Substitutions in a nanobody against a bacterial nuclear transport factor 2 family protein

The target is a bacterial nuclear transport factor 2 family protein, with this sequence: MTQAEGTQPLDELIEAVHWYFDALYEGDAELFAKVMHPRVRLFSATDEPMVELDLPTYMDIVRNRPSPASRNDPRHDRVLSIEVATPTTAHVRVQDAVLPKMFTDDLTFLRVDGQWKIVSKVWHYVLAEPGAPKV

The starting nanobody, numbered sequentially along its chain, is: EVQLVESGGGLVQAGGSLRLSCAASGFTVSEHIMTWYRQAPGKEREWVAAIFVDGSTIYADSVKGRFTISRDNSKNTVYLQMNSLKPEDTAVYYCNVYLRSRGRRYERYWGQGTQVTVSS

Co-folded model of the target and the binder:
Amino acid sequence: MTQAEGTQPLDELIEAVHWYFDALYEGDAELFAKVMHPRVRLFSATDEPMVELDLPTYMDIVRNRPSPASRNDPRHDRVLSIEVATPTTAHVRVQDAVLPKMFTDDLTFLRVDGQWKIVSKVWHYVLAEPGAPKV
Amino acid sequence: EVQLVESGGGLVQAGGSLRLSCAASGFTVSEHIMTWYRQAPGKEREWVAAIFVDGSTIYADSVKGRFTISRDNSKNTVYLQMNSLKPEDTAVYYCNVYLRSRGRRYERYWGQGTQVTVSS
Repeated sequence: MTQAEGTQPLDELIEAVHWYFDALYEGDAELFAKVMHPRVRLFSATDEPMVELDLPTYMDIVRNRPSPASRNDPRHDRVLSIEVATPTTAHVRVQDAVLPKMFTDDLTFLRVDGQWKIVSKVWHYVLAEPGAPKV
Repeated sequence: EVQLVESGGGLVQAGGSLRLSCAASGFTVSEHIMTWYRQAPGKEREWVAAIFVDGSTIYADSVKGRFTISRDNSKNTVYLQMNSLKPEDTAVYYCNVYLRSRGRRYERYWGQGTQVTVSS
């Protein structure tokens, strides 16, 4: 018996990624806290200076912005790829949106206490209408 | 309405091949993870292969090198080519997708399954 049995870890990871999408679309900070490790770090260099957030700060941002669901935004969720290299590590690349921002997120997961948790989120965004003024 | 219809199962001798199809309606297969699962009698359902939006794939260790997942976007259909079949591959095979309704969270959708039986 090995930890490399592929059926449970990948299935649980795919589920966690979809909870991440639900949390983002609904603006559900409590669901984010379930899929993110308490020590997660979030980074982006799309804007200057570079953004660096911890989980409490990110949850406050999510709570204090209009959610995509509250605006009835169209869906832009896509799982571009998943790589599971070891029983406890995975990398997931996704696309999602909080319009007008369209994100590509690189998510690093650890499997801790039988659960997949995001420990790093690194993103770049573009505006939904290419060439639109950044005011 | 979302619908997934698996087909292509049957009885085959060990070492043989089968190609399973999952015809989808109500959504576009190329926009989602599409996954094949299987369930043998008395066992839990297990994933077998997945194809991601960018076209990359992943396989369970037990089938790697023998099975190939693919899709044909013009037919909105996902395939599982199964080669070098073993009695251990005997199971009902299902395709699966996560989808969300407007204003609802992601949920799993399953087909009815297709039986694969590999005789020794």

Every structure and every effect on binding described here comes from computation rather than experiment.

The first candidate carries His32Tyr in the binder's CDR1, where the histidine makes no steady contact with the target. Predicted affinity increases, and this becomes the incumbent. The tyrosine has no lasting partner either, but binder Arg105 gains a salt bridge to target Glu26. Any benefit is presumably indirect, since local contacts do not explain it.

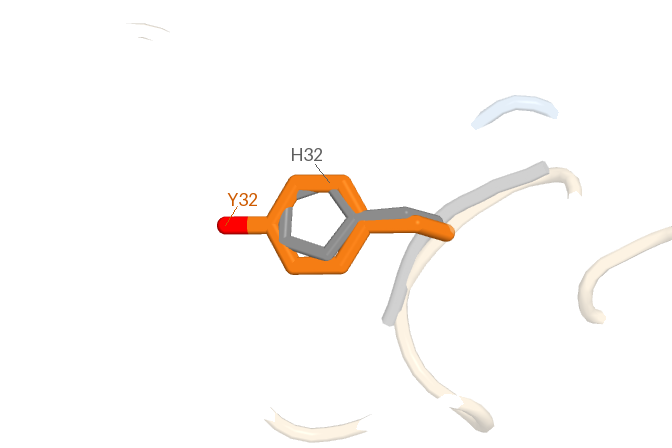
His32Tyr, with no target residue near enough to draw; close-ups show old side chains in gray, new ones in orange and target residues in blue. Here and below, any dashes link polar atoms that lie close in one sampled model; a bond that most other predictions lack is treated as absent in the text.

Phe52Gln replaces a CDR2 ring that rests against target Ser81 and Ile82. The candidate is expected to be a much weaker binder. Glutamine keeps those neighbors and hydrogen-bonds to the Ile82 backbone, but binder Val53 and Asp54 lose their backbone hydrogen bonds to target Val79 and Leu80. The ring probably helps seat CDR2 along this strand.

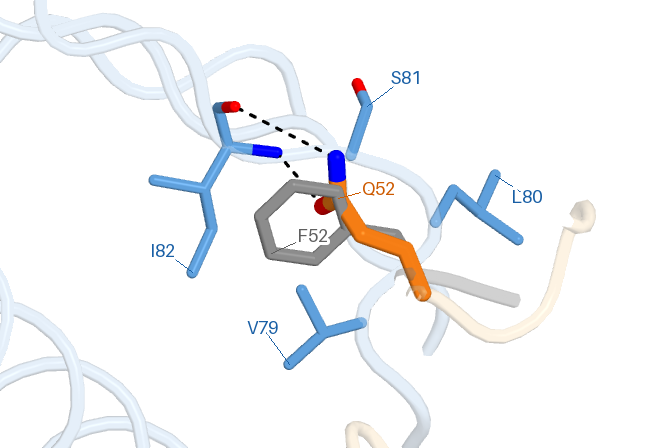
Phe52Gln beside target Val79, Leu80, Ser81 and Ile82.

Further along CDR2, Ile58Phe alters a residue that touches target Leu10 and Val84. Predicted affinity decreases sharply. The ring keeps Leu10 but trades Val84 for Ile82, and the salt bridge from binder Glu31 to target Arg78 disappears. The extra bulk may displace the neighboring loops.

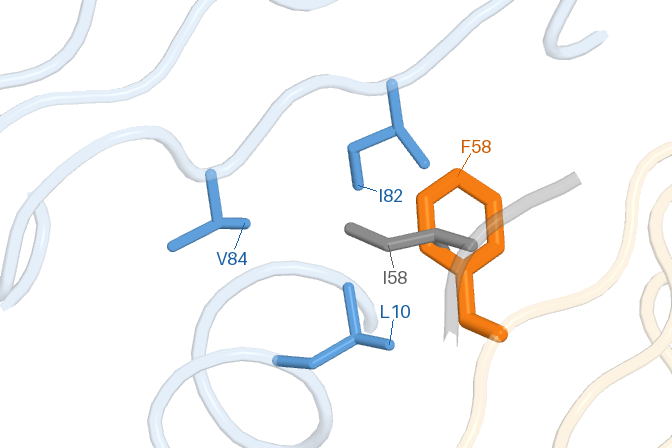
Ile58Phe with target Leu10, Ile82 and Val84.

The next candidate pairs Ile58Gln, at that same hydrophobic contact, with Arg104Ala in CDR3, where the binder hydrogen-bonds through its backbone to target Arg75. Predicted affinity is essentially unchanged, and the incumbent stays. Both new residues only graze the target. Unless the effects cancel, neither original side chain seems essential.

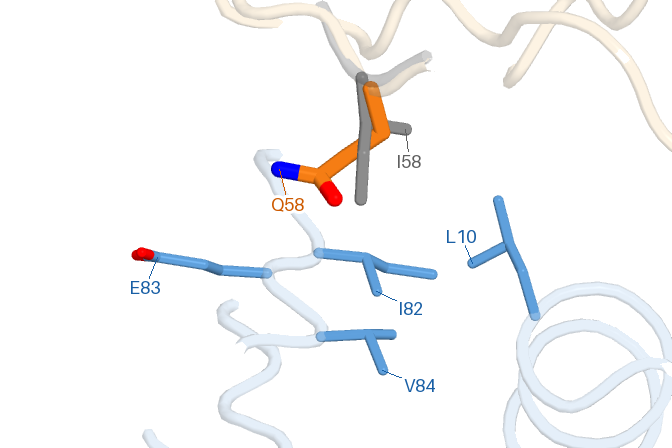
Ile58Gln near target Leu10, Ile82, Glu83 and Val84.

Arg100Ala removes a CDR3 arginine that lies against target Arg75, positive charge beside positive charge. This candidate is expected to be a stronger binder and takes over as the incumbent. Alanine makes only slight contact with Arg75, so the gain most likely comes from relieving repulsion.

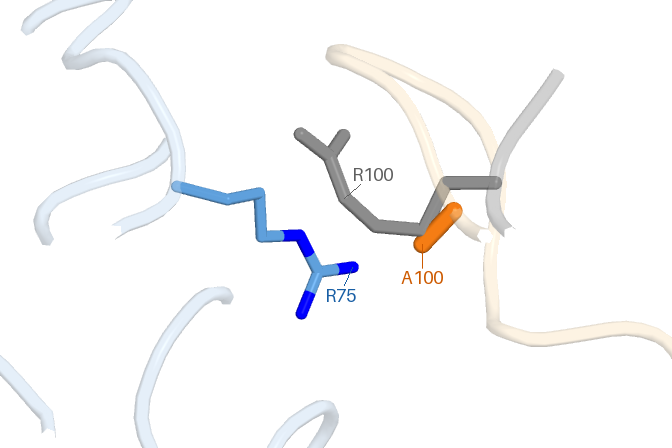
Arg100Ala next to target Arg75.

Tyr98Asn and Ala100Gln come together in CDR3. The tyrosine sits on Ile14 and His18 of a target helix, while the alanine brushes target Arg75. A large decrease in predicted affinity follows. Glutamine contacts Arg75, asparagine retains only His18, and binder Arg105 loses target Glu26. Reduced coverage of the helix is a plausible cause, though the substitutions cannot be separated.

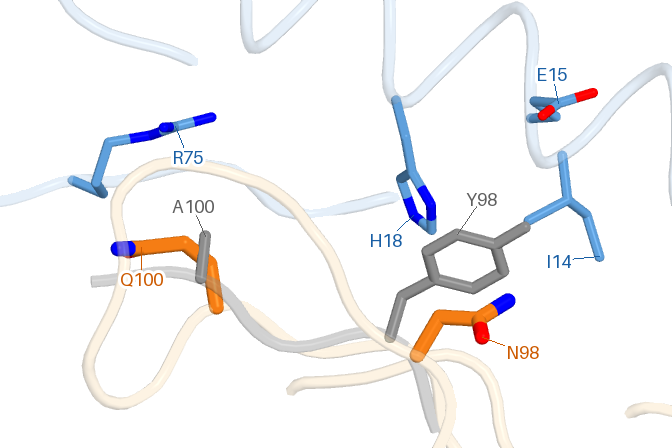
Tyr98Asn and Ala100Gln with target Ile14, Glu15, His18 and Arg75.

Phe52Ile returns to the ring beside target Ser81 and Ile82. The result is expected to be a weaker binder. Isoleucine keeps both and adds target Val79, yet the backbone hydrogen bond from binder Val53 to Val79 is lost again. Hydrophobicity alone appears insufficient, and the ring's flat shape probably matters.

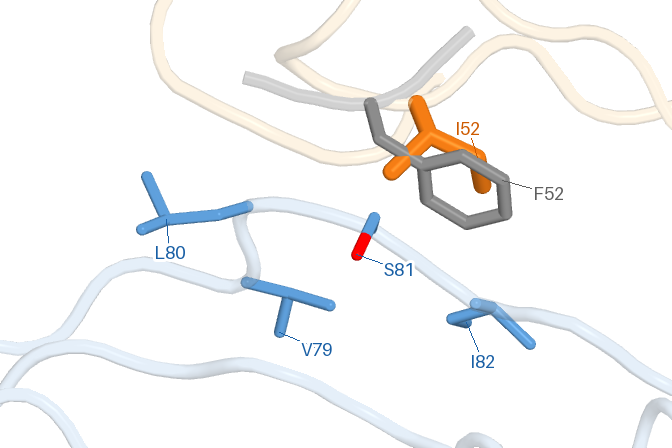
Phe52Ile against target Val79, Leu80, Ser81 and Ile82.

Tyr98Phe takes the hydroxyl off the ring covering target Ile14 and His18. Predicted affinity holds about level, so the tyrosine is retained. Phenylalanine keeps both contacts and also touches target Glu15, which suggests that the ring does the work.

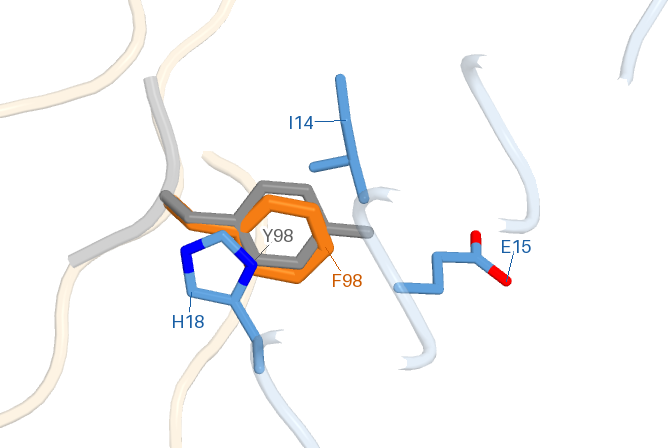
Tyr98Phe over target Ile14, Glu15 and His18.

Another candidate combines Ile33Tyr in CDR1 with Ser56Phe in CDR2. The isoleucine contacts target Ile14 and Val79, and the serine lies just within reach of target Leu80 and Ser81. Predicted affinity decreases greatly. The complex cannot be modelled with confidence, so the new contacts are unknown, although either large ring might crowd the interface.

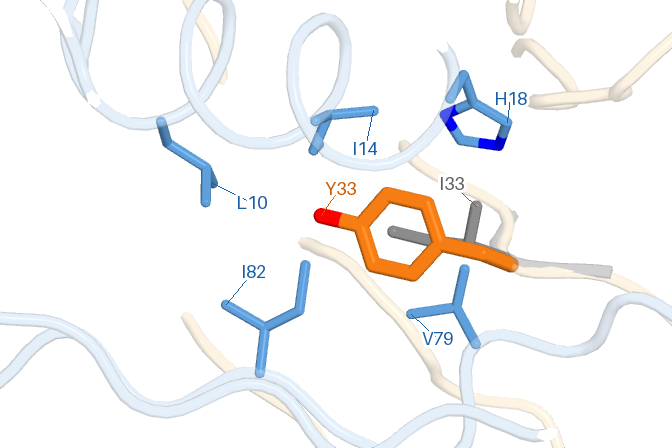
Ile33Tyr, laid onto the earlier design's pose, with target Leu10, Ile14, His18, Val79 and Ile82.

Ser56Leu changes only that serine at the margin of target Leu80 and Ser81. It is expected to give a far weaker binder. Leucine settles against Ser81, but binder Val53 loses its contact and backbone hydrogen bond with target Val79, and binder Ile33 leaves target Ile14. A larger side chain here seems to disturb the fit of CDR2.

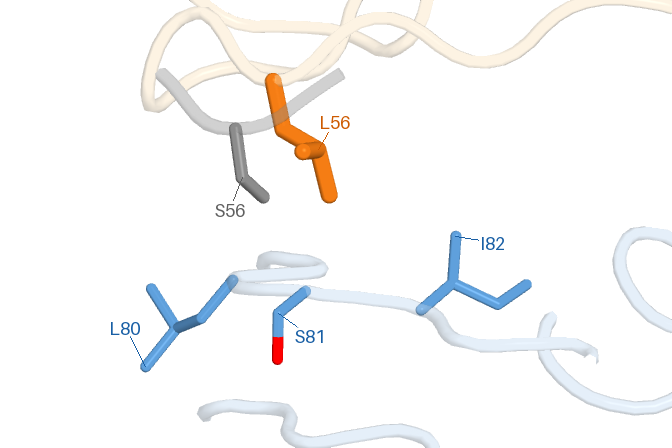
Ser56Leu near target Leu80, Ser81 and Ile82.

Thr35Leu arrives with Val53Phe. The CDR1 threonine skims target Ile14, whereas the CDR2 valine lies along target Arg78, Val79 and Leu80. Predicted affinity decreases steeply. Leucine still only skims Ile14, and phenylalanine preserves the backbone hydrogen bond to Val79 but no longer packs against it. Binder Ile33 also loses Ile14. Added bulk at either position could be responsible.

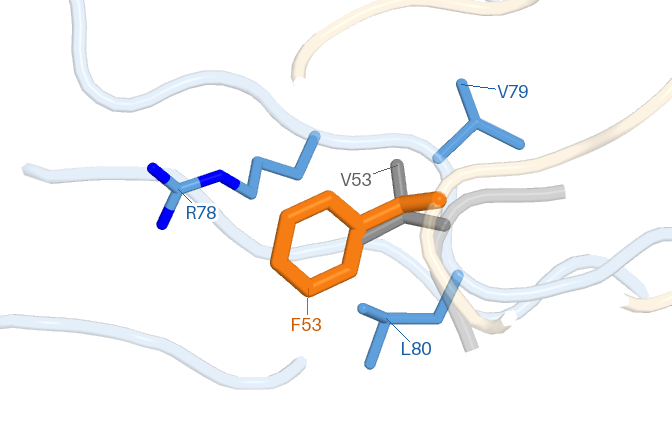
Val53Phe alongside target Arg78, Val79 and Leu80.

Ile33Val and Ile58Leu alter the isoleucine touching target Ile14 and Val79 and the one touching target Leu10 and Val84. Predicted affinity increases, and the pair enters the incumbent. Valine keeps only Val79 and leucine only Val84, but binder Trp47 now reaches target Ile14 and makes a backbone hydrogen bond to target Thr7, while binder Tyr98 touches target Glu15. The helix may nestle closer to the framework, though neither substitution can be credited alone.

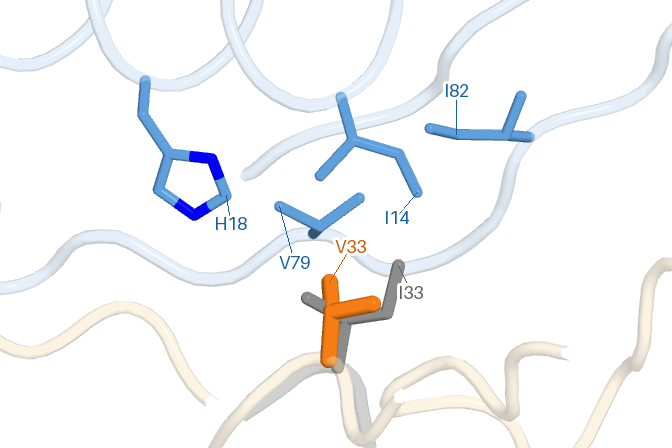
Ile33Val among target Ile14, His18, Val79 and Ile82.

Tyr98Ser removes the ring that now spans target Ile14, Glu15 and His18. This is expected to be a weaker binder. Serine scarcely reaches His18, and binder Trp47 loses Ile14. Given that phenylalanine is tolerated, the likely cost is lost aromatic packing on the helix.

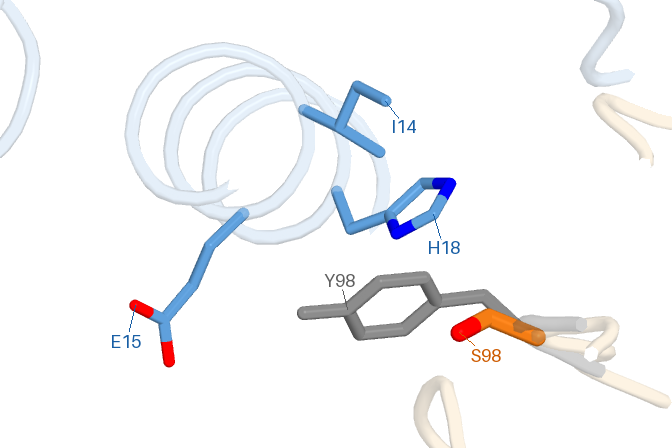
Tyr98Ser facing target Ile14, Glu15 and His18.

Ser56Glu puts a charge where serine lightly touches target Leu80 and Ser81. Predicted affinity decreases. Glutamate contacts Ser81, but binder Glu31 loses its salt bridge to target Arg78 and binder Trp47 loses target Ile14. Since leucine also fares poorly, size is a likelier explanation than charge alone.

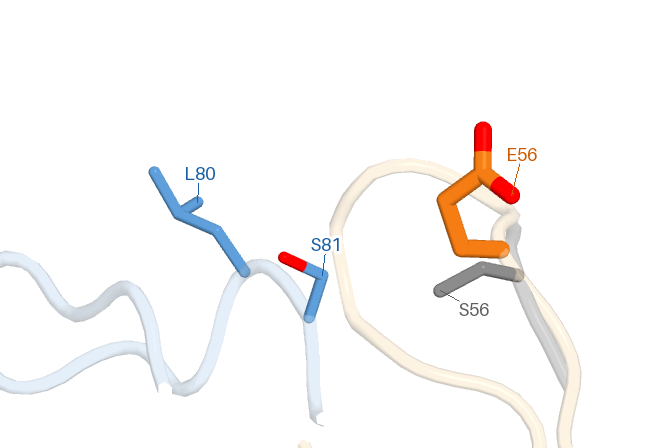
Ser56Glu by target Leu80 and Ser81.

Arg102His concerns a CDR3 arginine that lies against target Asn72 and Pro74 and hydrogen-bonds to the Asn72 backbone. There is no appreciable change in predicted affinity, and the incumbent stands. Histidine finds no steady partner, and binder Gly103 loses a backbone hydrogen bond to target Tyr25. These loop contacts apparently contribute little.

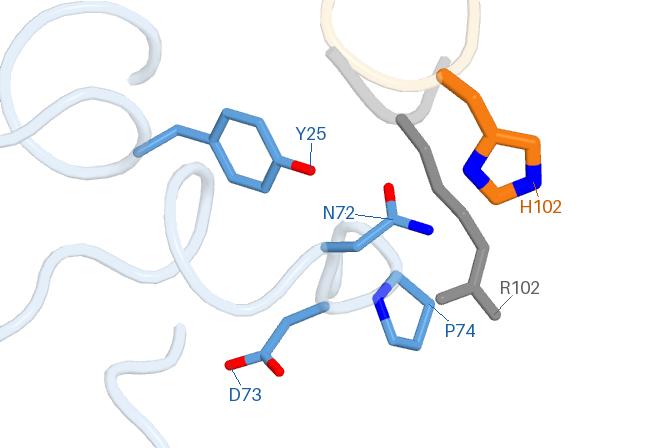
Arg102His near target Tyr25, Asn72, Asp73 and Pro74.

Phe52Asn with Tyr98Phe changes both the ring on target Ser81 and Ile82 and the ring on target Ile14, Glu15 and His18. The candidate is expected to be a much weaker binder. The pose shifts: asparagine hydrogen-bonds to the Ile82 backbone, as glutamine does, and Phe98 moves to target His18 and Phe21. Tyr98Phe alone is neutral in an earlier incumbent, so Phe52Asn is the likelier cause.

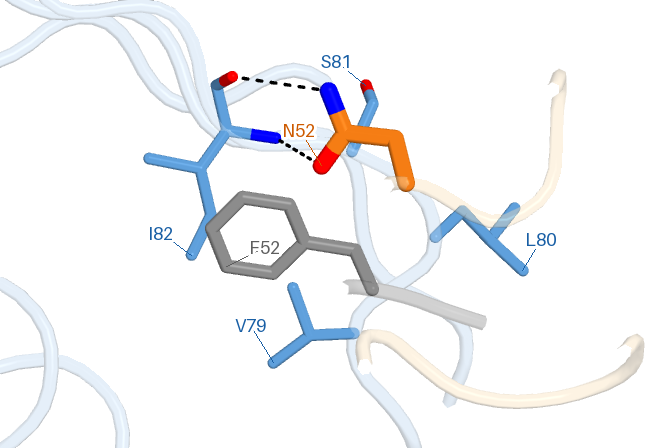
Phe52Asn with target Val79, Leu80, Ser81 and Ile82.

Ser56Ala, at the edge of target Leu80 and Ser81, is combined with Tyr106Ala. This CDR3 tyrosine contacts target His18, Phe21, Asp22, Arg75 and Asp77, hydrogen-bonding to Asp77 and, through its backbone, to Asp22. Predicted affinity decreases heavily. No reliable pose emerges. Losing so well connected a tyrosine is the obvious suspect, but neither substitution is tested alone.

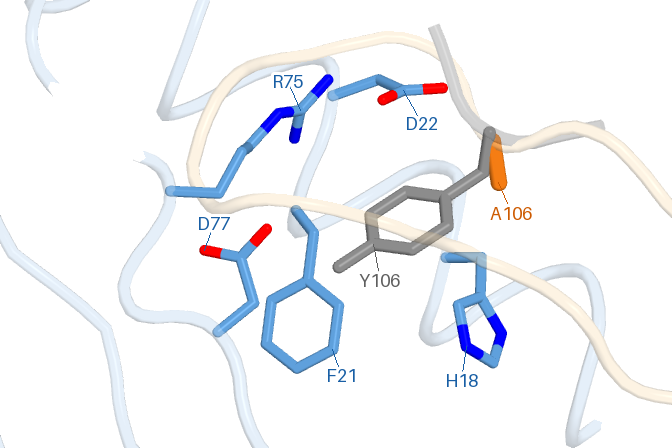
Tyr106Ala, laid onto the earlier design's pose, with target His18, Phe21, Asp22, Arg75 and Asp77.

Val53Arg replaces the valine that lies along target Arg78, Val79 and Leu80 and forms a backbone hydrogen bond with Val79. A far weaker binder is expected. The nanobody adopts a different pose, with the arginine against target Asn64. A long, positive side chain probably fits badly beside Arg78.

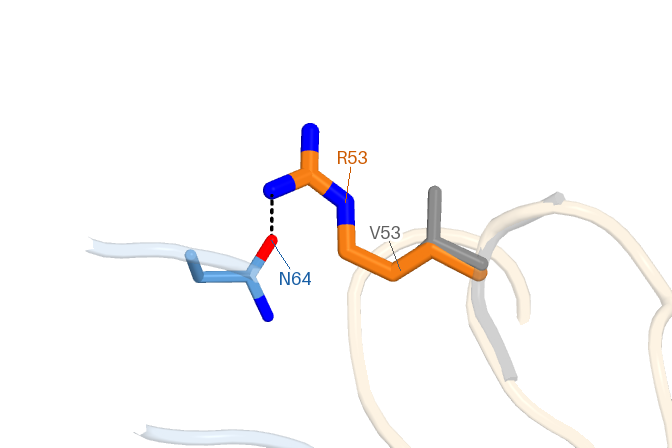
Val53Arg near target Asn64, with the old binder laid onto the new pose.

The best design overall carries His32Tyr, Ile33Val, Ile58Leu and Arg100Ala. Its interface is modelled confidently, and it is expected to be a much stronger binder than the starting nanobody.

Its sequence is: EVQLVESGGGLVQAGGSLRLSCAASGFTVSEYVMTWYRQAPGKEREWVAAIFVDGSTLYADSVKGRFTISRDNSKNTVYLQMNSLKPEDTAVYYCNVYLASRGRRYERYWGQGTQVTVSS

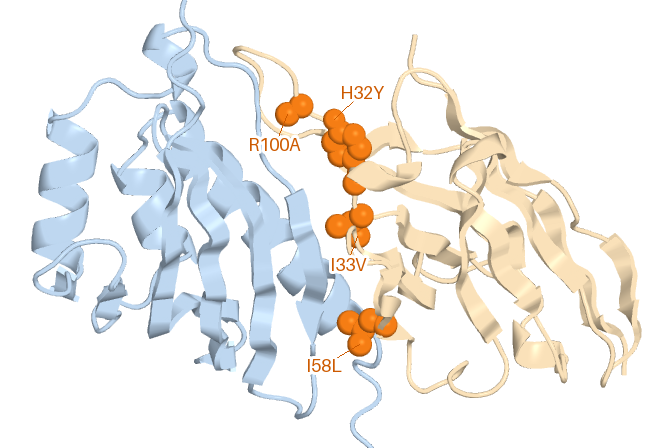
The final complex, with the target in pale blue, the binder in pale orange and side chains that differ from the start as orange spheres.

Against this target, the predictions favor a CDR2 seated closely along the strand from Arg78 to Ile82. That means an aromatic ring at binder position 52, a compact hydrophobic residue at 53, a small serine at 56, and intact backbone hydrogen bonds from binder Val53 and Asp54. Modest aliphatic side chains suit binder positions 33 and 58. The target's helical face favors tyrosine or phenylalanine at binder position 98 and probably tyrosine at 106, with binder Trp47 covering target Leu10 and Ile14. Tyrosine is also favored at binder position 32, for unclear reasons.

The best model keeps salt bridges from binder Glu31, Arg105 and Arg108 to target Arg78, Glu26 and Asp28, and Asp11, respectively, although those binder residues are never varied. Binder arginines 102 and 104 look dispensable. The predictions argue against positive charge at binder positions 100 and 53, beside target Arg75 and Arg78, against added bulk in CDR2, and against trading the interface's aromatic rings for smaller polar side chains, even when these offer a new hydrogen bond.